Scientist: The target is a MafI family immunity protein from Burkholderiales: MIGVAMRYEYIAEILNKIFLELKEQRDIYEKYPNGILDFDVQMRNLDEYINSADEFGVAYEIIVVLLEKYSFKISGGNAVGLLEIGLVFGFKTSRDVDAQYSRR

The starting nanobody, numbered sequentially along its chain, is: QVQLVESGGGLVQAGGSLRLSCGASGTIGDIIGMGWYRQASGKQRELVASIDSYGITKYADSVKGRFTISRDNAKNTVYLQMNSLKPEDTAVYYCKALELVDVFVLQYWGQGTQVTVSS

Predicted complex (target, then binder):
């Protein structure tokens, strides 16, 4: 609610900084031609999740796959930002311990 | 292949409540988001509420304060608690799920359940 609204702009800012770095790494992505979604389609989807749909969790999950499985690189500052986003998501999940609200 | 099964729709008087349920079944991978959309006769399908795997929720302005989305991650089930229903809430309600497979986000839709709110 208010706490979530206060954090959306920060999360979006960090995700967009990471996204800008990923957009420059077509050559890394294209090393993995078989079965991979087209780079331009993937970047368009990621932009949409961050900036149009406010699907920050979806964007975060895709970014993690790109970094861990497909060897994309991000700066140390943006890596810290990504870690902070992960902690915020973990904190929100753990605070939803009421049976009506939250499940893991 | 993921199948979505909706339940809980029906006819209710204005001011009443309904609870919709949607369960995902089949070969289930990583479901990273679920939600409810609705389509009134002659109108476009619109988002009602969504929830991701981190518990982040979104609501249409028209339902804020009246509807609550929740998720049971262990069962891949999403619920929509609909309170203070109005005739304007009359629509077919569709469940949607997002599955992450590698870098692909796959979308799944239920068949829909009718909600009719009489005045």
């Amino acid at each position: 609610m208010i706490g979530v609204a206060m954090r959306y702009e920060y999360i979006a800012e960090i995700l967009n900084k990471i996204f800008l770095e990923l957009k420059e790494q077509r050559d890394i992505y294209e090393k993995y031609p078989n079965g991979i979604l087209d780079f331009d389609v993937q970047m368009r989807n990621l932009d949409e999740y961050i900036n149009s749909a406010d699907e920050f969790g979806v964007a975060y999950e895709i970014i993690v796959v790109l970094l861990e499985k497909y060897s994309f690189k991000i700066s140390g500052g943006n890596a810290v930002g990504l870690l902070e986003i992960g902690l915020v998501f973990g904190f929100k999940t753990s605070r939803d311990v009421d049976a009506q609200y939250s499940r893991r | 292949q993921v199948q979505l099964v909706e339940s809980g729709g029906g006819l209710v008087q204005a001011g009443g409540s309904l609870r919709l349920s949607c369960g995902a079944s089949g070969t289930i991978g990583d479901i990273i988001g679920m939600g409810w959309y609705r389509q009134a006769s002659g109108k476009q399908r619109e988002l009602v509420a969504s929830i991701d795997s981190y518990g982040i929720t979104k609501y249409a302005d028209s339902v804020k304060g009246r509807f609550t989305i929740s998720r049971d991650n262990a069962k891949n089930t999403v619920y929509l608690q609909m309170n203070s229903l109005k005739p304007e809430d009359t629509a077919v309600y569709y469940c949607k799920a997002l599955e992450l497979v590698d870098v692909f986000v796959l979308q799944y839709w239920g068949q829909g359940t009718q909600v009719t709110v009489s005045s």

Colleague: All structures and binding effects here are computed, not measured, however plausible they seem.

Scientist: The first trial is D30→K + K58→L + L100→R. Binder D30 sits near the target's like-charged E61, K58 touches target A53 and D54, and L100 rests against E61. What happens?

Colleague: It ranks far worse. No reliable binding pose emerges, so the contacts cannot tell us which change is responsible.

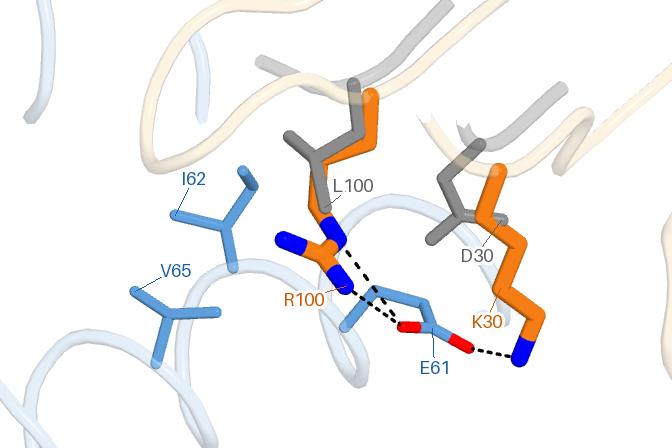
L100→R and D30→K near target E61, I62 and V65, with old side chains gray, new ones orange and target residues blue. Here and below, any dashes link polar atoms that lie close in one sampled model; a bond that most other predictions lack is treated as absent in the text.

Scientist: What about D30→R + V103→T + F104→G? In CDR3, V103 touches target Y70 and hydrogen-bonds through its backbone to Q42, while F104 lies against the target's G35–L37 loop.

Colleague: The prediction is about level, so the starting design stays the incumbent. R30 forms a salt bridge with target E61 and T103 adds a hydrogen bond to Q42, but G104 only grazes the loop and binder D102 loses Y70. Gains and losses may cancel.

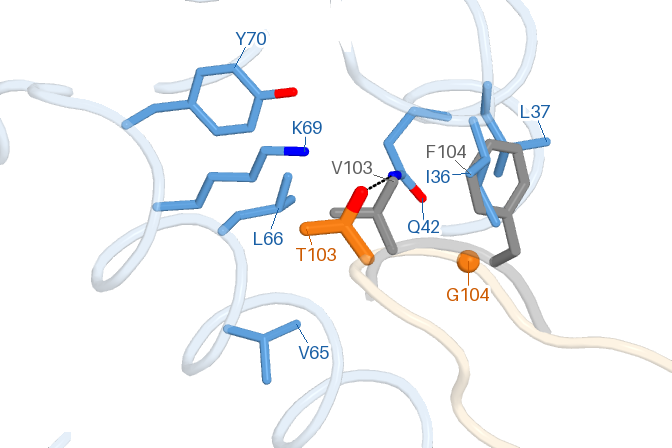
V103→T and F104→G with target I36, L37, Q42 and Y70.

Scientist: And D30→S + D102→S + V105→F? Binder D102 has a salt bridge to target K69 and a hydrogen bond to Y70; V105 nestles against target Y49 and I62.

Colleague: That is computed to be strongly unfavorable, with no dependable pose. Serine cannot make the salt bridge and phenylalanine may be too bulky, but neither explanation is tested alone.

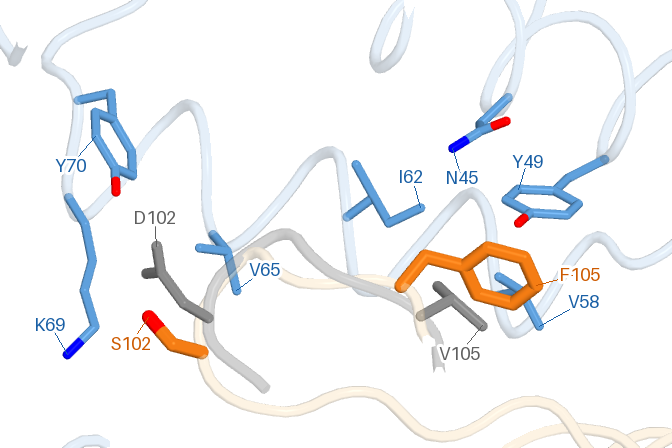
V105→F and D102→S with target Y49, I62, K69 and Y70.

Scientist: Take D30→F + I32→V + G33→E, all in CDR1. D30 is near target E61, I32 touches V58 and E61, and G33 has no stable contact.

Colleague: This comes out ahead in the prediction and becomes the incumbent. F30 lies against target E61, V32 keeps V58, and E33 lands near the like-charged E55. Replacing charge repulsion with packing at position 30 could help, though credit belongs to the whole set.

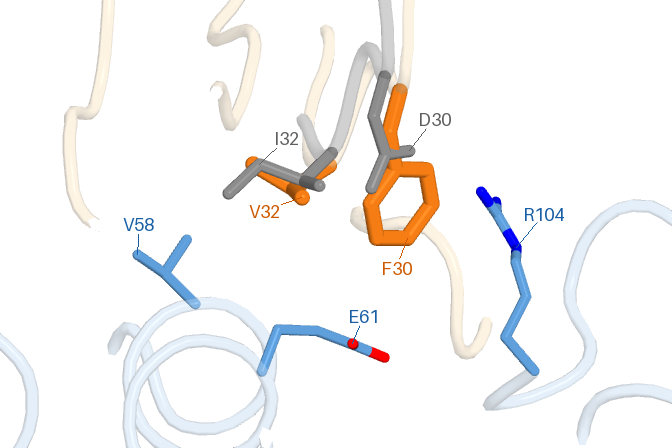
I32→V and D30→F beside target V58 and E61.

Scientist: How does L100→M do, where the leucine contacts target E61?

Colleague: It ranks about the same and is not kept. Methionine touches target E61 and I62, so another flexible hydrophobic side chain apparently serves equally well.

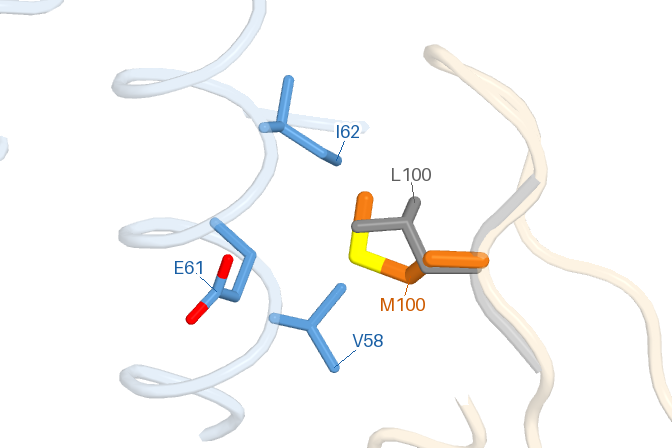
L100→M beside target V58, E61 and I62.

Scientist: And I56→L in CDR2? The isoleucine sits against target Y8 and F89.

Colleague: The predicted effect is neutral, so isoleucine stays. Leucine meets the same aromatic residues, and binder Y54 picks up target F91. The position of the branch seems to matter little.

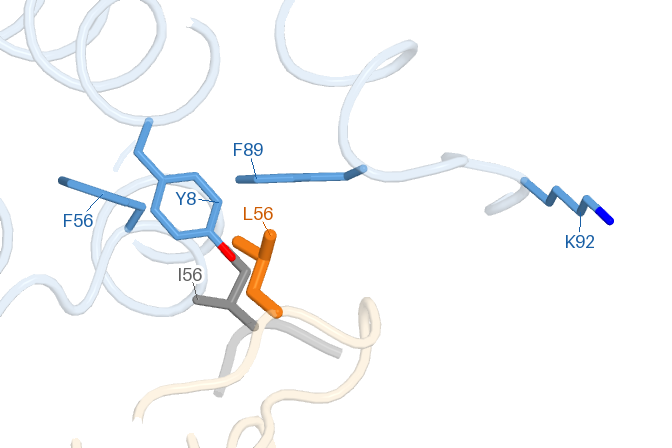
I56→L with target Y8, F56 and F89.

Scientist: What of E33→Q, given that binder E33 is near the target's acidic E55?

Colleague: It comes out even, and E33 remains. Glutamine replaces the like-charge pairing with a hydrogen bond to E55, which suggests that the repulsion costs little.

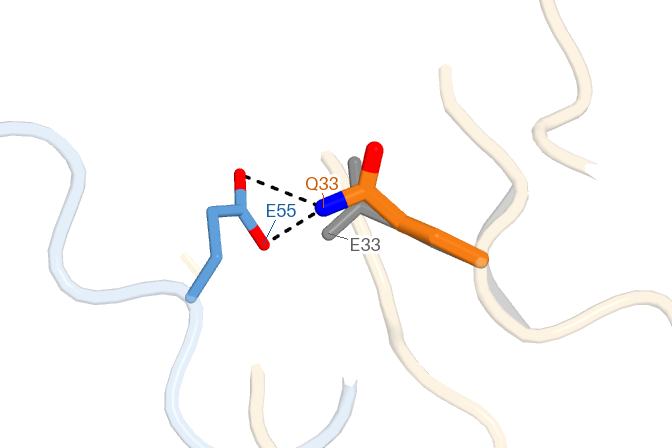
E33→Q next to target E55.

Scientist: Try V103→Y. In the incumbent, that valine rests on target V65 and Y70.

Colleague: The predicted effect is strongly negative, and no convincing pose is found. Valine and threonine are both compact, so the large ring probably lacks room.

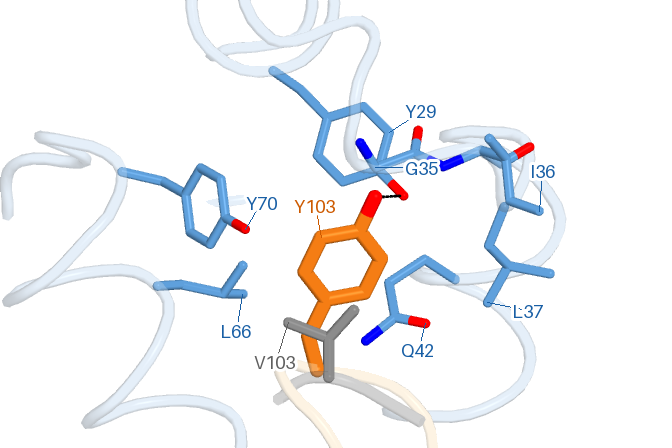
V103→Y among target L37, Q42, L66 and Y70.

Scientist: Next is F30→W + K58→M + F104→Y. F30 touches target E61, K58 bonds to the A53 backbone and pairs with E55, and F104 covers the G35–L37 loop.

Colleague: The trio ranks worse and is dropped. W30 keeps target E61, and Y104 hydrogen-bonds to the loop's backbone, but M58 only leans on D54. Losing the lysine's polar contacts is one possible cause.

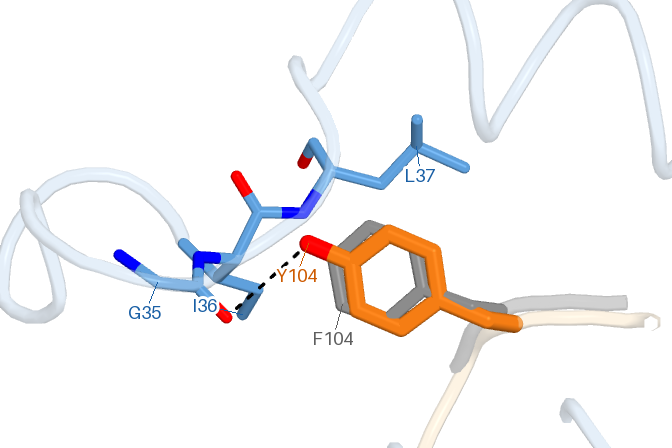
F104→Y against target G35, I36 and L37.

Scientist: What about E33→R + S53→K? E33 neighbors target E55, and binder S53 just brushes T93.

Colleague: The ranking hardly moves, so the incumbent stands. The pose shifts, with R33 forming a salt bridge to target E55 and K53 one to E61. The contacts do not explain why these bring no gain.

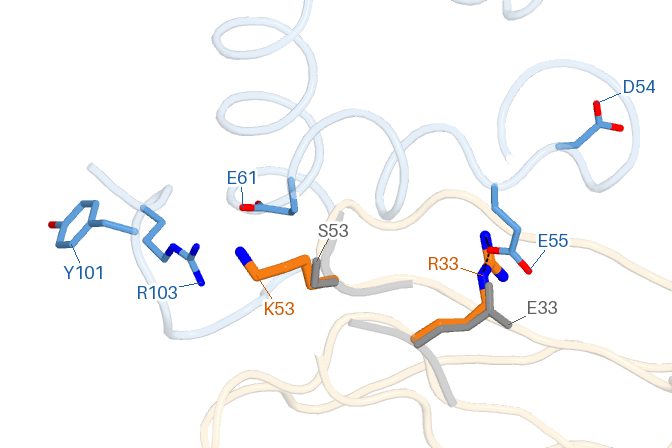
S53→K and E33→R with target E55 and E61.

Scientist: Consider Y54→I in CDR2. The tyrosine contacts target G57, Y60, E61 and F89, and hydrogen-bonds to E61.

Colleague: That is computed to be favorable, giving a new incumbent. I54 touches target F56, G57, Y60 and F89. Binder D52 gains a hydrogen bond to the G57 backbone, and V32 moves from target V58 to E61. A smaller aliphatic side chain likely fits this largely aromatic patch better and lets the loop settle.

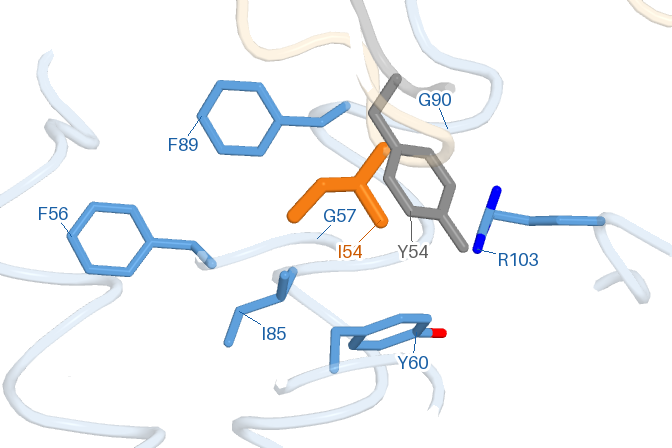
Y54→I with target F56, G57, Y60 and F89.

Scientist: And F30→M + I54→L? F30 lies on target E61, and I54 on that same patch.

Colleague: The pair ranks better and is carried forward as the incumbent. M30 retains target E61, while L54 keeps F56, G57 and Y60 and trades F89 for I85. Leucine's shape may suit the patch, but its effect cannot be separated from methionine's.

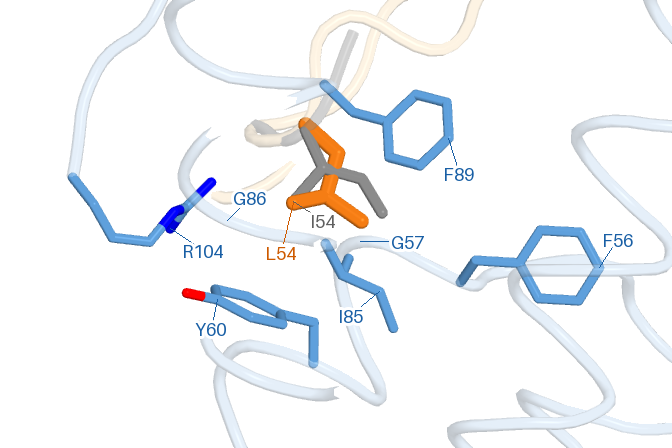
I54→L with target F56, Y60, I85 and F89.

Scientist: How about E33→F + L98→Q? E33 is still near target E55, and L98 in CDR3 only skims V58.

Colleague: It comes out behind in the prediction. Neither new side chain makes more than glancing contact, and binder K58 loses its salt bridge to target E55. That indirect loss may contribute.

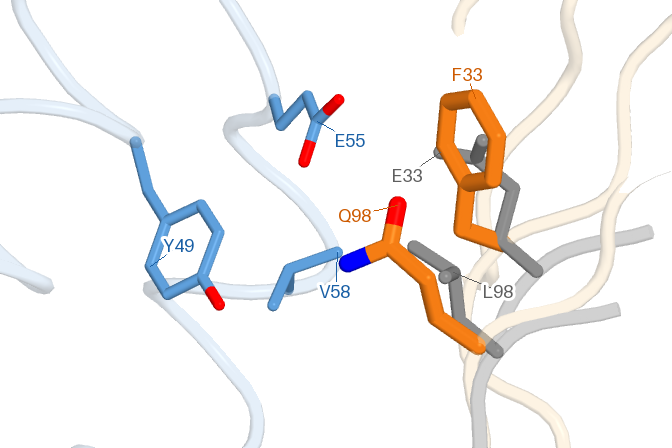
E33→F and L98→Q near target Y49, E55 and V58.

Scientist: Then I56→N + K58→E? Binder I56 now touches target Y8 and F56. K58 bonds to the backbone of A53 and D54 and pairs with E55.

Colleague: This ranks much worse. N56 keeps only target Y8, and E58 has no lasting contact. A polar amide beside aromatic rings and an acid facing an acidic loop both look poorly matched.

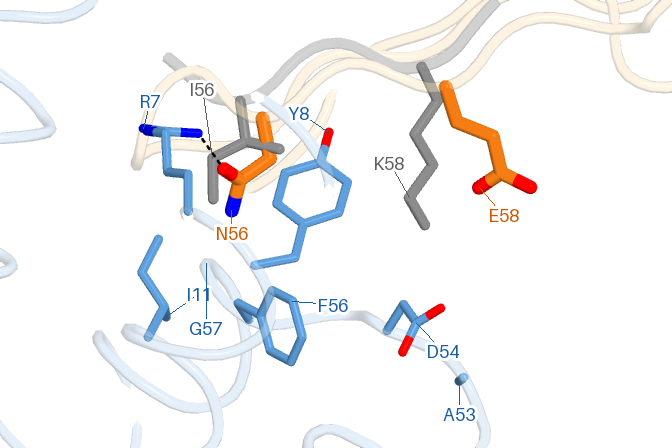
I56→N and K58→E with target Y8, A53, D54 and F56.

Scientist: What does D102→V do? The aspartate touches target K69 and Y70, with a salt bridge to the former and a hydrogen bond to the latter.

Colleague: Its predicted effect is large and negative. Valine touches Y70 but makes neither bond, and binder V103 loses Y70. Since D102's earlier loss of Y70 was tolerated, the K69 salt bridge is probably the more important link.

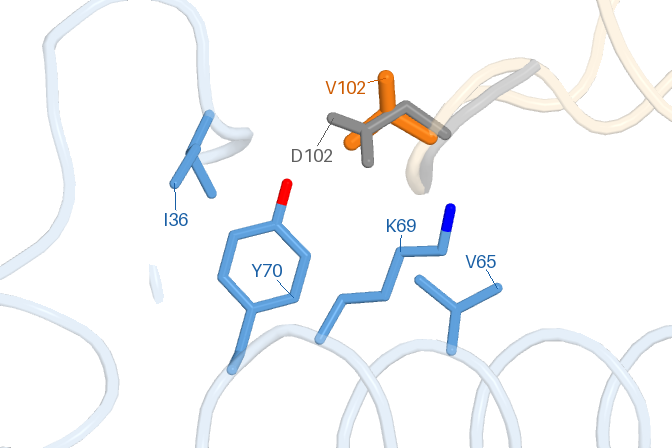
D102→V beside target K69 and Y70.

Scientist: Take S53→Y + G55→L. Binder S53 now hydrogen-bonds to target E61, and G55 has no consistent partner.

Colleague: The combination is computed to be unfavorable. Y53 keeps a bond to target E61 and adds one to the G57 backbone, while L55 grazes K92. However, the pose shifts and binder D52 loses G57, so the added bulk may displace CDR2.

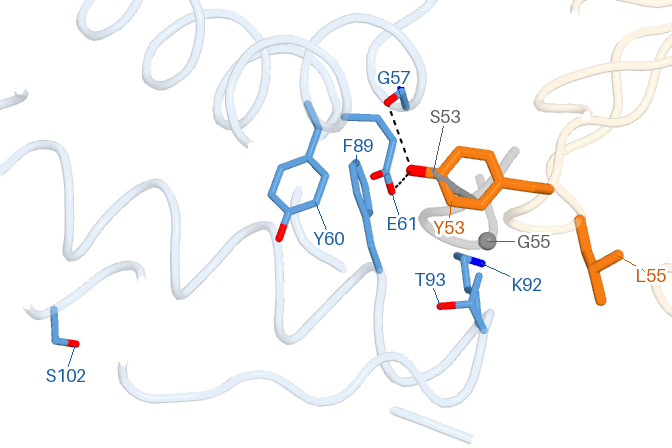
S53→Y and G55→L with target G57, E61, K92 and T93.

Scientist: And S53→E + K58→P + L100→V? S53 bonds to target E61, K58 holds the A53–E55 loop, and L100 touches E61 and I62.

Colleague: It ranks worse, with a shifted pose. E53 gains a backbone bond to target F91 but sits near the like-charged E61. P58 merely brushes target Y8, and V100 loses I62. Any of these changes could contribute.

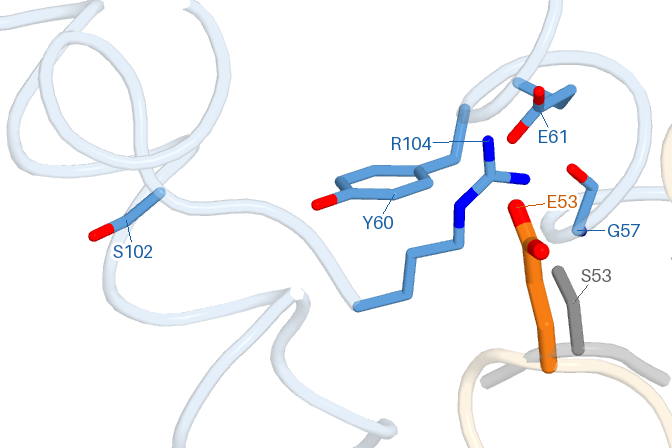
S53→E near target G57, Y60 and E61.

Scientist: What about L100→Y + D102→W? L100 rests on target E61 and I62, and D102 bonds to K69 and Y70.

Colleague: It comes out far behind in the prediction, in a different pose. Y100 hydrogen-bonds to target N45, and W102 lies against E61. Adding large rings while removing the salt bridge probably disrupts how CDR3 docks.

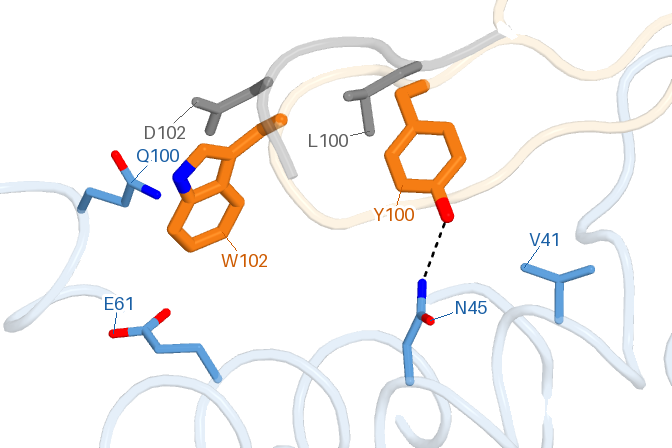
D102→W and L100→Y with target N45 and E61, the old binder overlaid on the new pose.

Scientist: Which design is best overall?

Colleague: The incumbent, carrying D30→M + I32→V + G33→E + Y54→L. It ranks far better than the start, and its interface is predicted with confidence: QVQLVESGGGLVQAGGSLRLSCGASGTIGMIVEMGWYRQASGKQRELVASIDSLGITKYADSVKGRFTISRDNAKNTVYLQMNSLKPEDTAVYYCKALELVDVFVLQYWGQGTQVTVSS

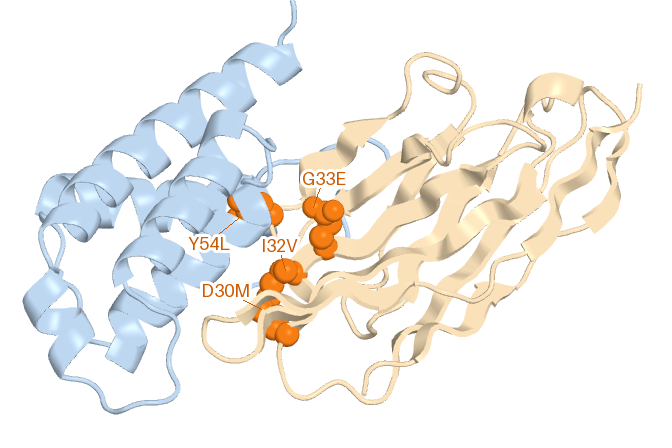
The final complex, with the target pale blue, the binder pale orange and side chains differing from the start as orange spheres.

Scientist: So what does this target want from a binder?

Colleague: The predictions favor hydrophobic contacts flanked by charged anchors. Binder position 54 suits leucine or isoleucine against target F56, G57 and Y60, and position 56 suits either beside Y8. Around target E61, the better designs have methionine or phenylalanine at 30 and valine at 32, with leucine or methionine at 100.

The likely anchors are binder D102, paired with target K69, and K58, on the acidic A53–E55 loop. Every trial replacing either ranks worse, though only D102 is changed alone. Binder F104 covers target G35–L37 and V105 meets Y49, but neither is tested separately.

The predictions favor keeping 103 compact and, less certainly, avoiding bulk at 53 and 55 together or a polar residue at 56. Extra polar bonds to target E55 or E61 bring no predicted gain in these trials.